Student: The target is a carboxypeptidase regulatory-like domain-containing protein from Lacipirellulaceae.

Target sequence: MNHSQLSLLTTLLGVLLVTAGCGQTDQYAPVKGQVFYNDQPVTTGVVMFQPSDGPPARGRIEPDGTFELETIGEAQGARIGENKVRISSRQPPADPNAAEVGLGKLLIPRRYTDFKTSGLVIEVESDRTEPYVFRLTD

Starting minibinder: DDSNVRMIVKIENGRIREVKVKLPDRTVTVDIEPEINTKEGILELVRRTLKKRLGDEVNVDEIIDLLDKKIDHLQ

Predicted structure:
Amino acid sequence: MNHSQLSLLTTLLGVLLVTAGCGQTDQYAPVKGQVFYNDQPVTTGVVMFQPSDGPPARGRIEPDGTFELETIGEAQGARIGENKVRISSRQPPADPNAAEVGLGKLLIPRRYTDFKTSGLVIEVESDRTEPYVFRLTD
Amino acid sequence: DDSNVRMIVKIENGRIREVKVKLPDRTVTVDIEPEINTKEGILELVRRTLKKRLGDEVNVDEIIDLLDKKIDHLQ
């Protein structure tokens, strides 16, 4: 085995490792969205999507109400298909320098914080370009 | 009732060294190893530990969001 054959083998192994390391991303699609409560953006919090099969996707809510999901360890986005949704939003601590803080008062109805009570179900689509909009109500 | 969930963060030299989560009946403590020095590393360690110890008793994502903002505020 001379250095030409070793170099070719190394190149093939590198390519195989890259392709094998890509995982099963074809079961996931990007999810971008926005959350409103009583027609105002929800300015802080967390969105979680739970597929019927697989790990959850989650994302932080930005000050303009937007969010993007990631399924940690799998892909950017969420599993294609039906996902149950929960959303949480709480008052930030009054003193951000305090060593001990509580979770804060809910800023949205409590039912949205639990998959069993939220009533939120979304079909994640492979080719959607529009954001997923959640309009929360009392 | 999640209103009784509290978080305590110990900071040494501008770095988070310990995160405690207090419930009415117990406390979970996460020590942050010195090698873990990125925000993402700290959040993942704490998330994994809290999920293992507390499961569905608390919404761990709410605690992680609070910690995330605390880390941002330090720097």

Tutor: Every structure and every effect on binding here is a computed prediction, with nothing measured.

Student: Does binding survive E62P intact?

Tutor: Yes, it is predicted to hold. The binder's Glu62, in helix 2, forms a hydrogen bond with target Ser88 and a salt bridge with Arg90. Proline gives up both and rests against Arg90 and Leu103, so nonpolar contact may compensate. With no gain, the starting design remains the incumbent, our best so far.

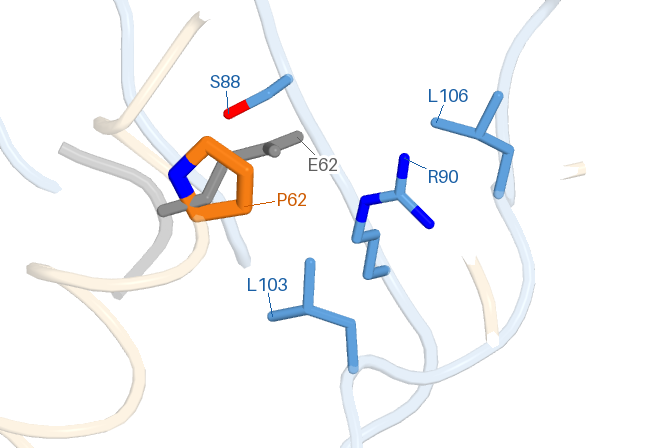
E62P near target Ser88, Arg90 and Leu103, with the old side chain gray, the new one orange and target residues blue. Throughout, dashed lines are the polar contacts of just the one model drawn; some don't hold up in repeat predictions, and the text doesn't count them.

Student: Do R6E and R47A together weaken binding?

Tutor: Yes, sharply, in the prediction. Arg6, on the binder's first strand, lies along target Glu100, Val101 and Gly102 and pairs with the charge of Glu100. Glutamate turns that attraction into likely repulsion. In helix 1, Ala47 loses the arginine's contact with target Arg58. I suspect the charge reversal, but this pair cannot prove it.

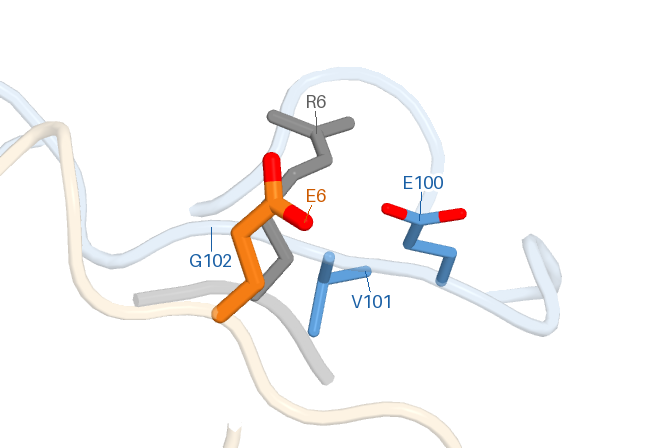
R6E beside target Glu100, Val101 and Gly102.

Student: Do M7S and E62K cost us anything?

Tutor: Yes, the predicted loss is large, and the binder cannot be placed reliably. In the incumbent, binder Met7 touches target Val101 and hydrogen-bonds to it backbone to backbone. Serine would offer less nonpolar surface, and Lys62 would bring positive charge toward target Arg90, but neither explanation can be checked.

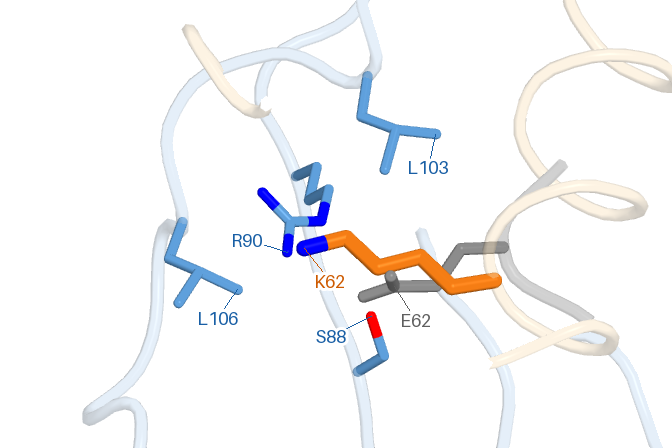
E62K laid onto the earlier design's pose, near target Ser88, Arg90 and Leu103.

Student: Does D2S improve complementarity with the target?

Tutor: No, predicted binding is about the same. Asp2, in the binder's opening loop, forms salt bridges with target Arg90 and Arg110, whereas serine only grazes Arg90 and Leu103. Those bridges seem dispensable, perhaps because water competes for charges on a flexible end.

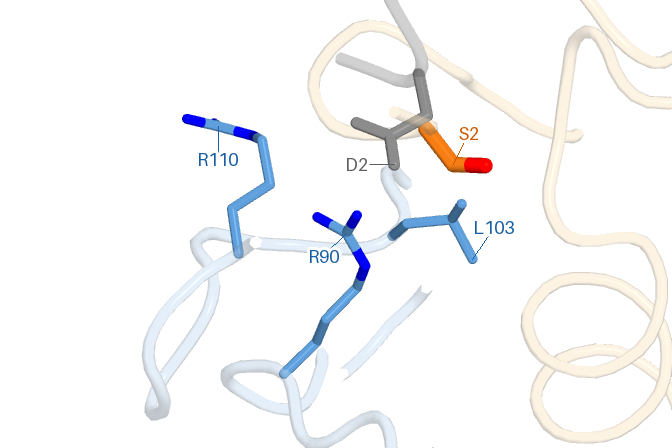
D2S with target Arg90, Leu103 and Arg110.

Student: Does binding come through E62R intact?

Tutor: No, it is predicted to weaken. Arginine reaches the backbone of target Gln91 and Leu103 with hydrogen bonds, but replaces the salt bridge to Arg90 with a meeting of like charges. Since proline is tolerated here, the added positive charge probably matters more than the missing bridge.

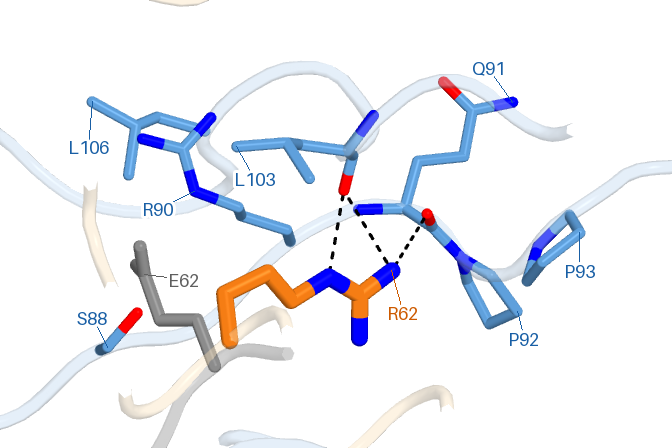
E62R among target Ser88, Arg90, Gln91 and Leu103.

Student: Do D65E and L66H, both in helix 2, weaken binding?

Tutor: Yes, the prediction is worse. Glu65 keeps the aspartate's contact with target Val46 and adds a salt bridge to Arg86. Leu66 sits among target Pro93, Val101 and Leu103, while histidine leaves the first two, touches Arg90 and hydrogen-bonds to the Leu103 backbone. A polar ring may suit that greasy patch poorly.

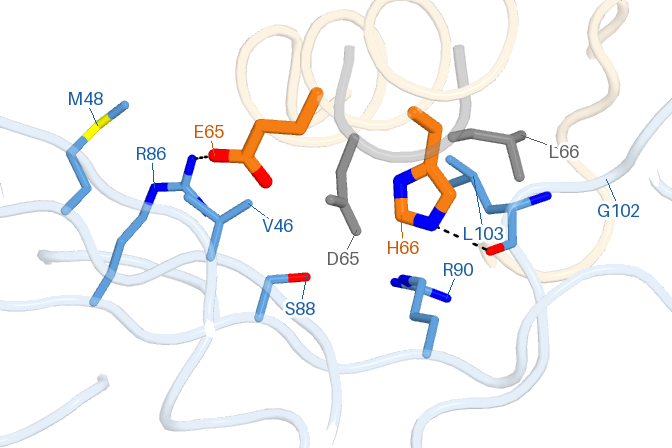
L66H and D65E with target Val46, Arg86, Arg90 and Leu103.

Student: Is there a cost to R6H?

Tutor: No cost, as modelled binding holds. Histidine still lies along target Glu100, Val101 and Gly102, and a hydrogen bond to Glu100 replaces the salt bridge. A full positive charge appears unnecessary here. The tie leaves Arg6 in the incumbent.

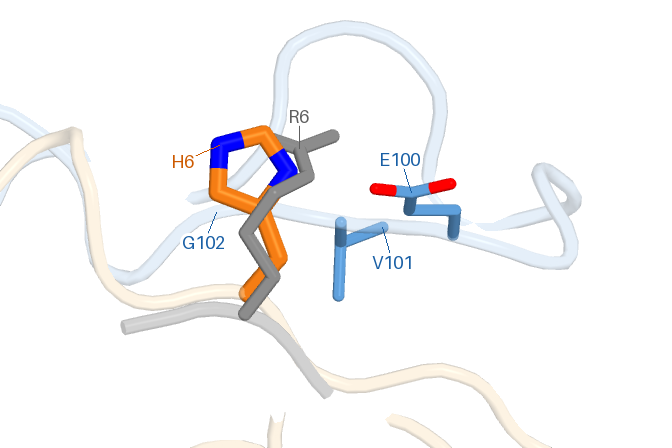
R6H alongside target Glu100, Val101 and Gly102.

Student: Do R6K and K70M improve the fit?

Tutor: No, predicted binding worsens. Lys6 touches only target Glu100, without a salt bridge. In helix 2, Lys70 donates hydrogen bonds to the backbone of target Pro96 and Ala98, which methionine cannot do, although it touches Val101. Binder Val9 also loses its backbone bond to target Ala99. Either mutation could loosen the hold on this loop.

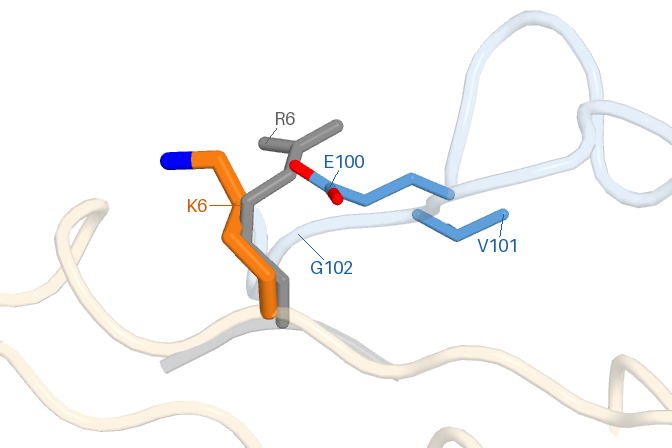
R6K near target Glu100, Val101 and Gly102.

Student: Does binding survive V9I with D65T?

Tutor: No, it is expected to weaken. Ile9 preserves the first strand's backbone bond to target Ala99, while Thr65 hardly reaches target Val46. Threonine also removes a negative charge and is less comfortable in a helix. That makes it the likelier cause, though isoleucine could disturb the binder's own fold.

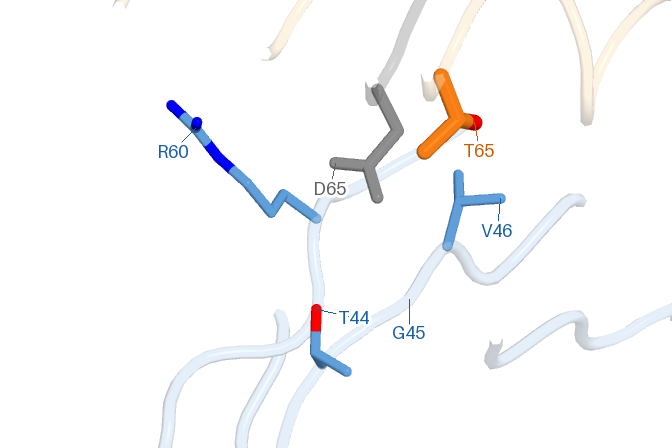
D65T near target Thr44, Val46 and Arg60.

Student: Do E44D and D65E weaken binding?

Tutor: No, predicted binding looks unaffected. Binder Glu44, in helix 1, only brushes target Ile72, and aspartate has no lasting contact. Glu65 keeps Val46 and forms a salt bridge with target Arg60. Its tolerance here points toward His66 as the trouble in the earlier pair. The incumbent stands.

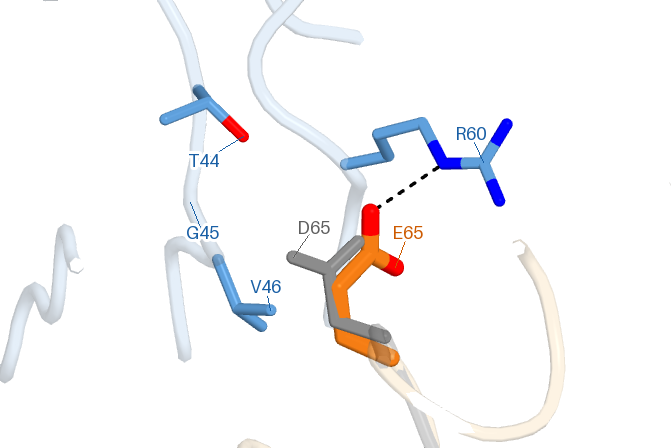
D65E near target Thr44, Val46 and Arg60.

Student: Does D65R cost us anything?

Tutor: Yes, some predicted binding is lost. Arginine leaves target Val46 and lies against the like-charged Arg60. The binder also loses its salt bridge from Asp72 to that arginine and its hydrogen bond from Lys69 to target Thr44. I infer that this basic patch prefers an acid at position 65.

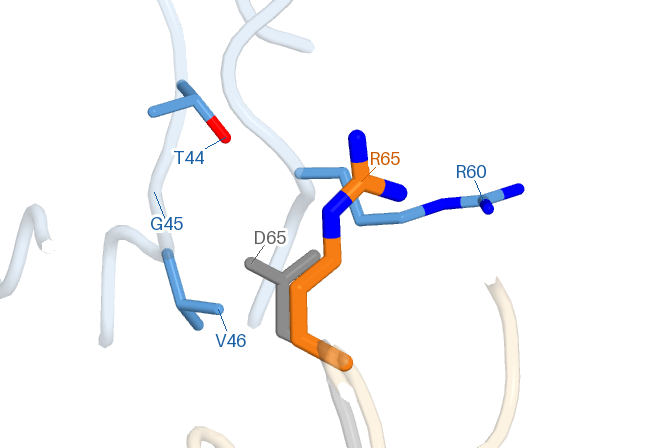
D65R with target Thr44, Val46 and Arg60.

Student: Do E62Q and L66G improve complementarity?

Tutor: No, modelled binding worsens. Gln62 exchanges the salt bridge for hydrogen bonds to target Arg90 and the Thr113 backbone. Gly66 retains only a faint touch on target Leu103. Stripping away leucine's nonpolar bulk and making the helix more flexible could explain the loss, though the mutations are not separated.

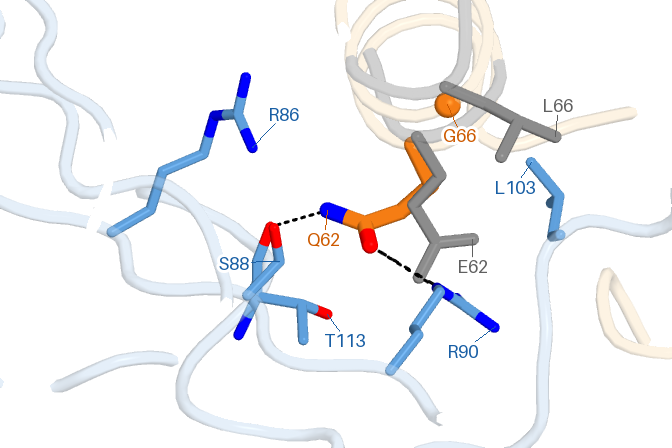
E62Q and L66G, with the old binder laid onto the new pose, near target Ser88, Arg90, Leu103 and Thr113.

Student: Does binding stay intact with R6F and M7F?

Tutor: No, it weakens in the prediction. Phe6 touches target Glu100 and Gly102 but offers the acid no polar partner. Phe7 keeps the backbone bond to target Val101 without methionine's side-chain contact, and binder Val9 loses its bond to Ala99. The rings may fit this strand pairing poorly.

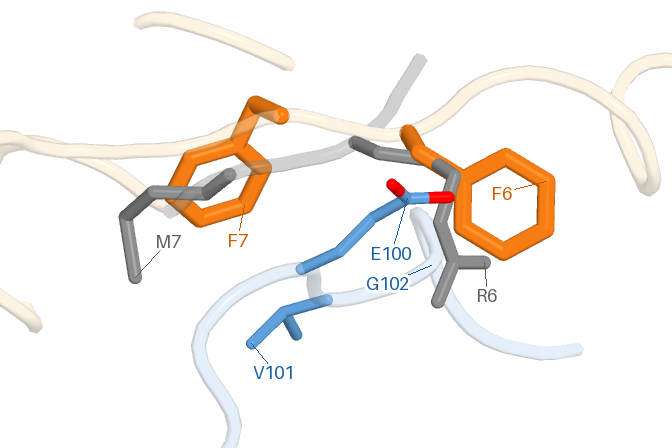
R6F and M7F beside target Glu100, Val101 and Gly102.

Student: Does I8K weaken binding?

Tutor: No, it looks unaffected in the prediction. On the binder's first strand, lysine touches target Glu100 just as isoleucine does. No new salt bridge forms, perhaps because binder Arg6 and Lys22 already serve that acid. The incumbent keeps Ile8.

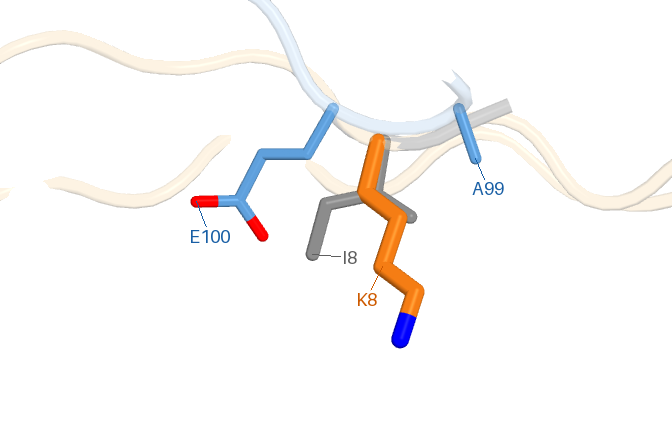
I8K next to target Ala99 and Glu100.

Student: Does R47Q cost us anything?

Tutor: No, it gains predicted binding and becomes the incumbent. Binder Arg47 presses against target Arg58, positive against positive, whereas glutamine has no persistent target contact. Relief of that repulsion is a plausible reason. Elsewhere, binder Glu40 meets target Ile72 and binder Asp56 pairs with target Lys116, while binder Asp61 loses its salt bridges. Alanine would remove the repulsion too, so Glu6 may have masked a benefit in that earlier design.

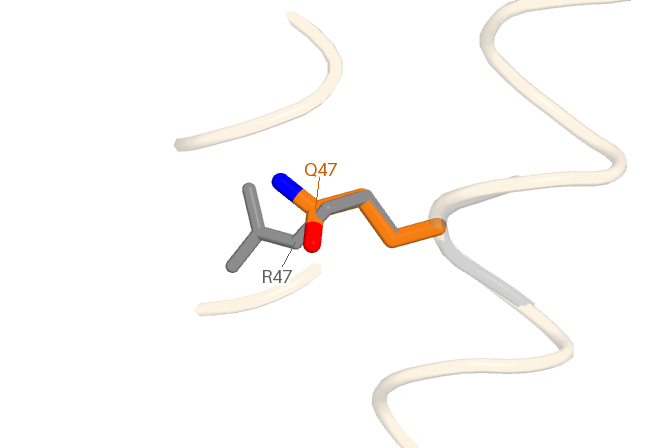
R47Q, with the old binder laid onto the new pose and no target residue close enough to draw.

Student: On this incumbent, do D2F and D65G improve the fit?

Tutor: No, predicted binding is far worse. Phe2 gives up the salt bridges to target Arg90 and Arg110 for only glancing contact. Asp65 now pairs with target Arg58 and Arg86 and rests on Val46, and glycine loses nearly all of that. The earlier tolerance of Ser2 points toward Gly65, although phenylalanine could carry its own penalty.

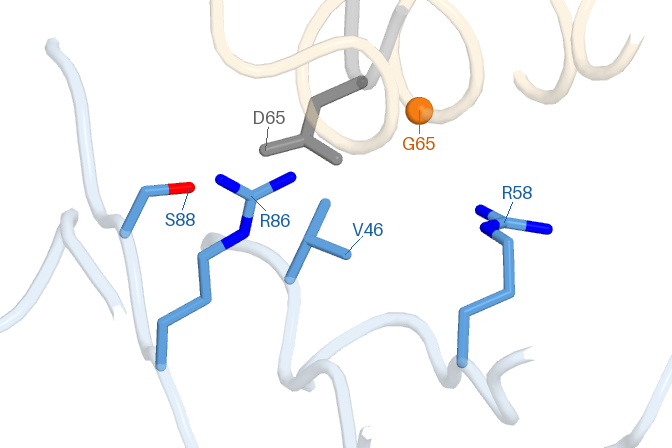
D65G near target Val46, Arg58 and Arg86.

Student: Does binding survive M7A with K70R?

Tutor: Yes, and it is predicted to improve, making this the incumbent, with Gln47 retained. Ala7 keeps the backbone bond to target Val101 but gives up the side-chain contact. Arg70 preserves the hydrogen bonds to target Pro96 and Ala98 and now touches Val101, possibly using room that methionine vacates. Binder Val5 gains a backbone bond to target Leu103 as Val9 loses its bond to Ala99. Neither mutation can take the credit alone.

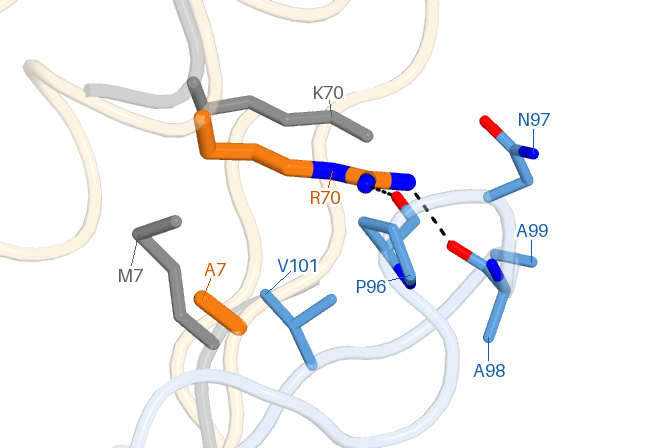
K70R and M7A with target Pro96, Ala98 and Val101.

Student: Does Q47F weaken binding?

Tutor: Yes, the predicted drop is large. Where glutamine makes no stable contact, phenylalanine reaches target Pro56. Meanwhile binder Lys51 comes close to the like-charged target Arg86, and the salt bridge from binder Asp56 to target Lys116 disappears. The ring may shift how the binder sits, though the contacts do not fully explain so large a loss.

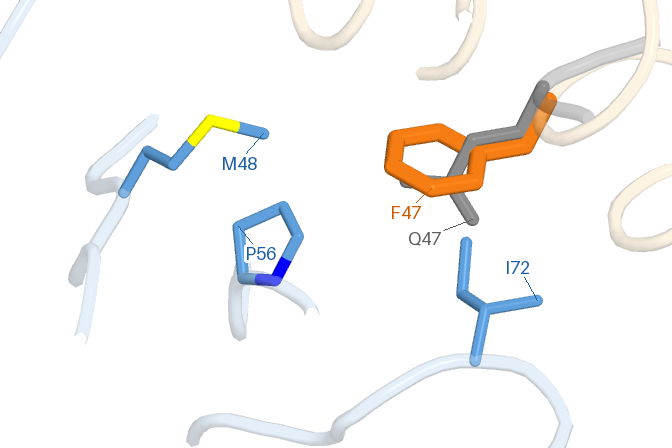
Q47F, with the old binder laid onto the new pose, near target Met48, Pro56 and Ile72.

Student: Which design is best overall?

Tutor: The one carrying M7A, R47Q and K70R. It is predicted to bind far better than the start, with a confidently modelled interface.

Final sequence: DDSNVRAIVKIENGRIREVKVKLPDRTVTVDIEPEINTKEGILELVQRTLKKRLGDEVNVDEIIDLLDKRIDHLQ

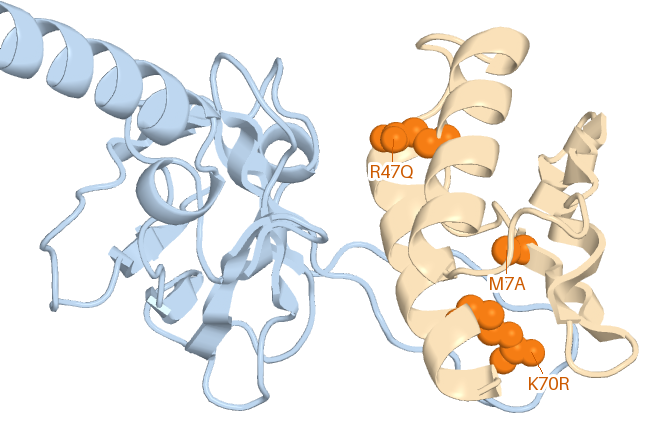
The whole final complex, with the target pale blue, the binder pale orange and side chains that differ from the start as orange spheres.

Student: What does this target want from a binder?

Tutor: The predictions favor a binder that holds the target's Pro96 to Gly104 loop from both its first strand and helix 2. Binder residues 3, 5 and 7 pair with that loop through the backbone. Position 6 suits arginine or histidine, each able to bond with target Glu100, and position 66 suits leucine against target Val101 and Leu103. Alanine at 7 together with arginine at 70, which bonds to the loop's backbone, is the favored combination.

They also favor acids along helix 2, facing the target's arginines. Position 65 takes aspartate or glutamate, while binder Asp68 and Asp72 pair with target Arg60. Glu62 pairs with target Arg90, although proline does about as well. At position 47, neutral glutamine is preferred, even without a contact of its own.

They argue against positive charge at 47, 62 or 65 and against phenylalanine at 47. With less certainty, since these come from paired mutations, they also disfavor an acid at 6, aromatic rings at 6 and 7 together, glycine or threonine at 65, and histidine or glycine at 66.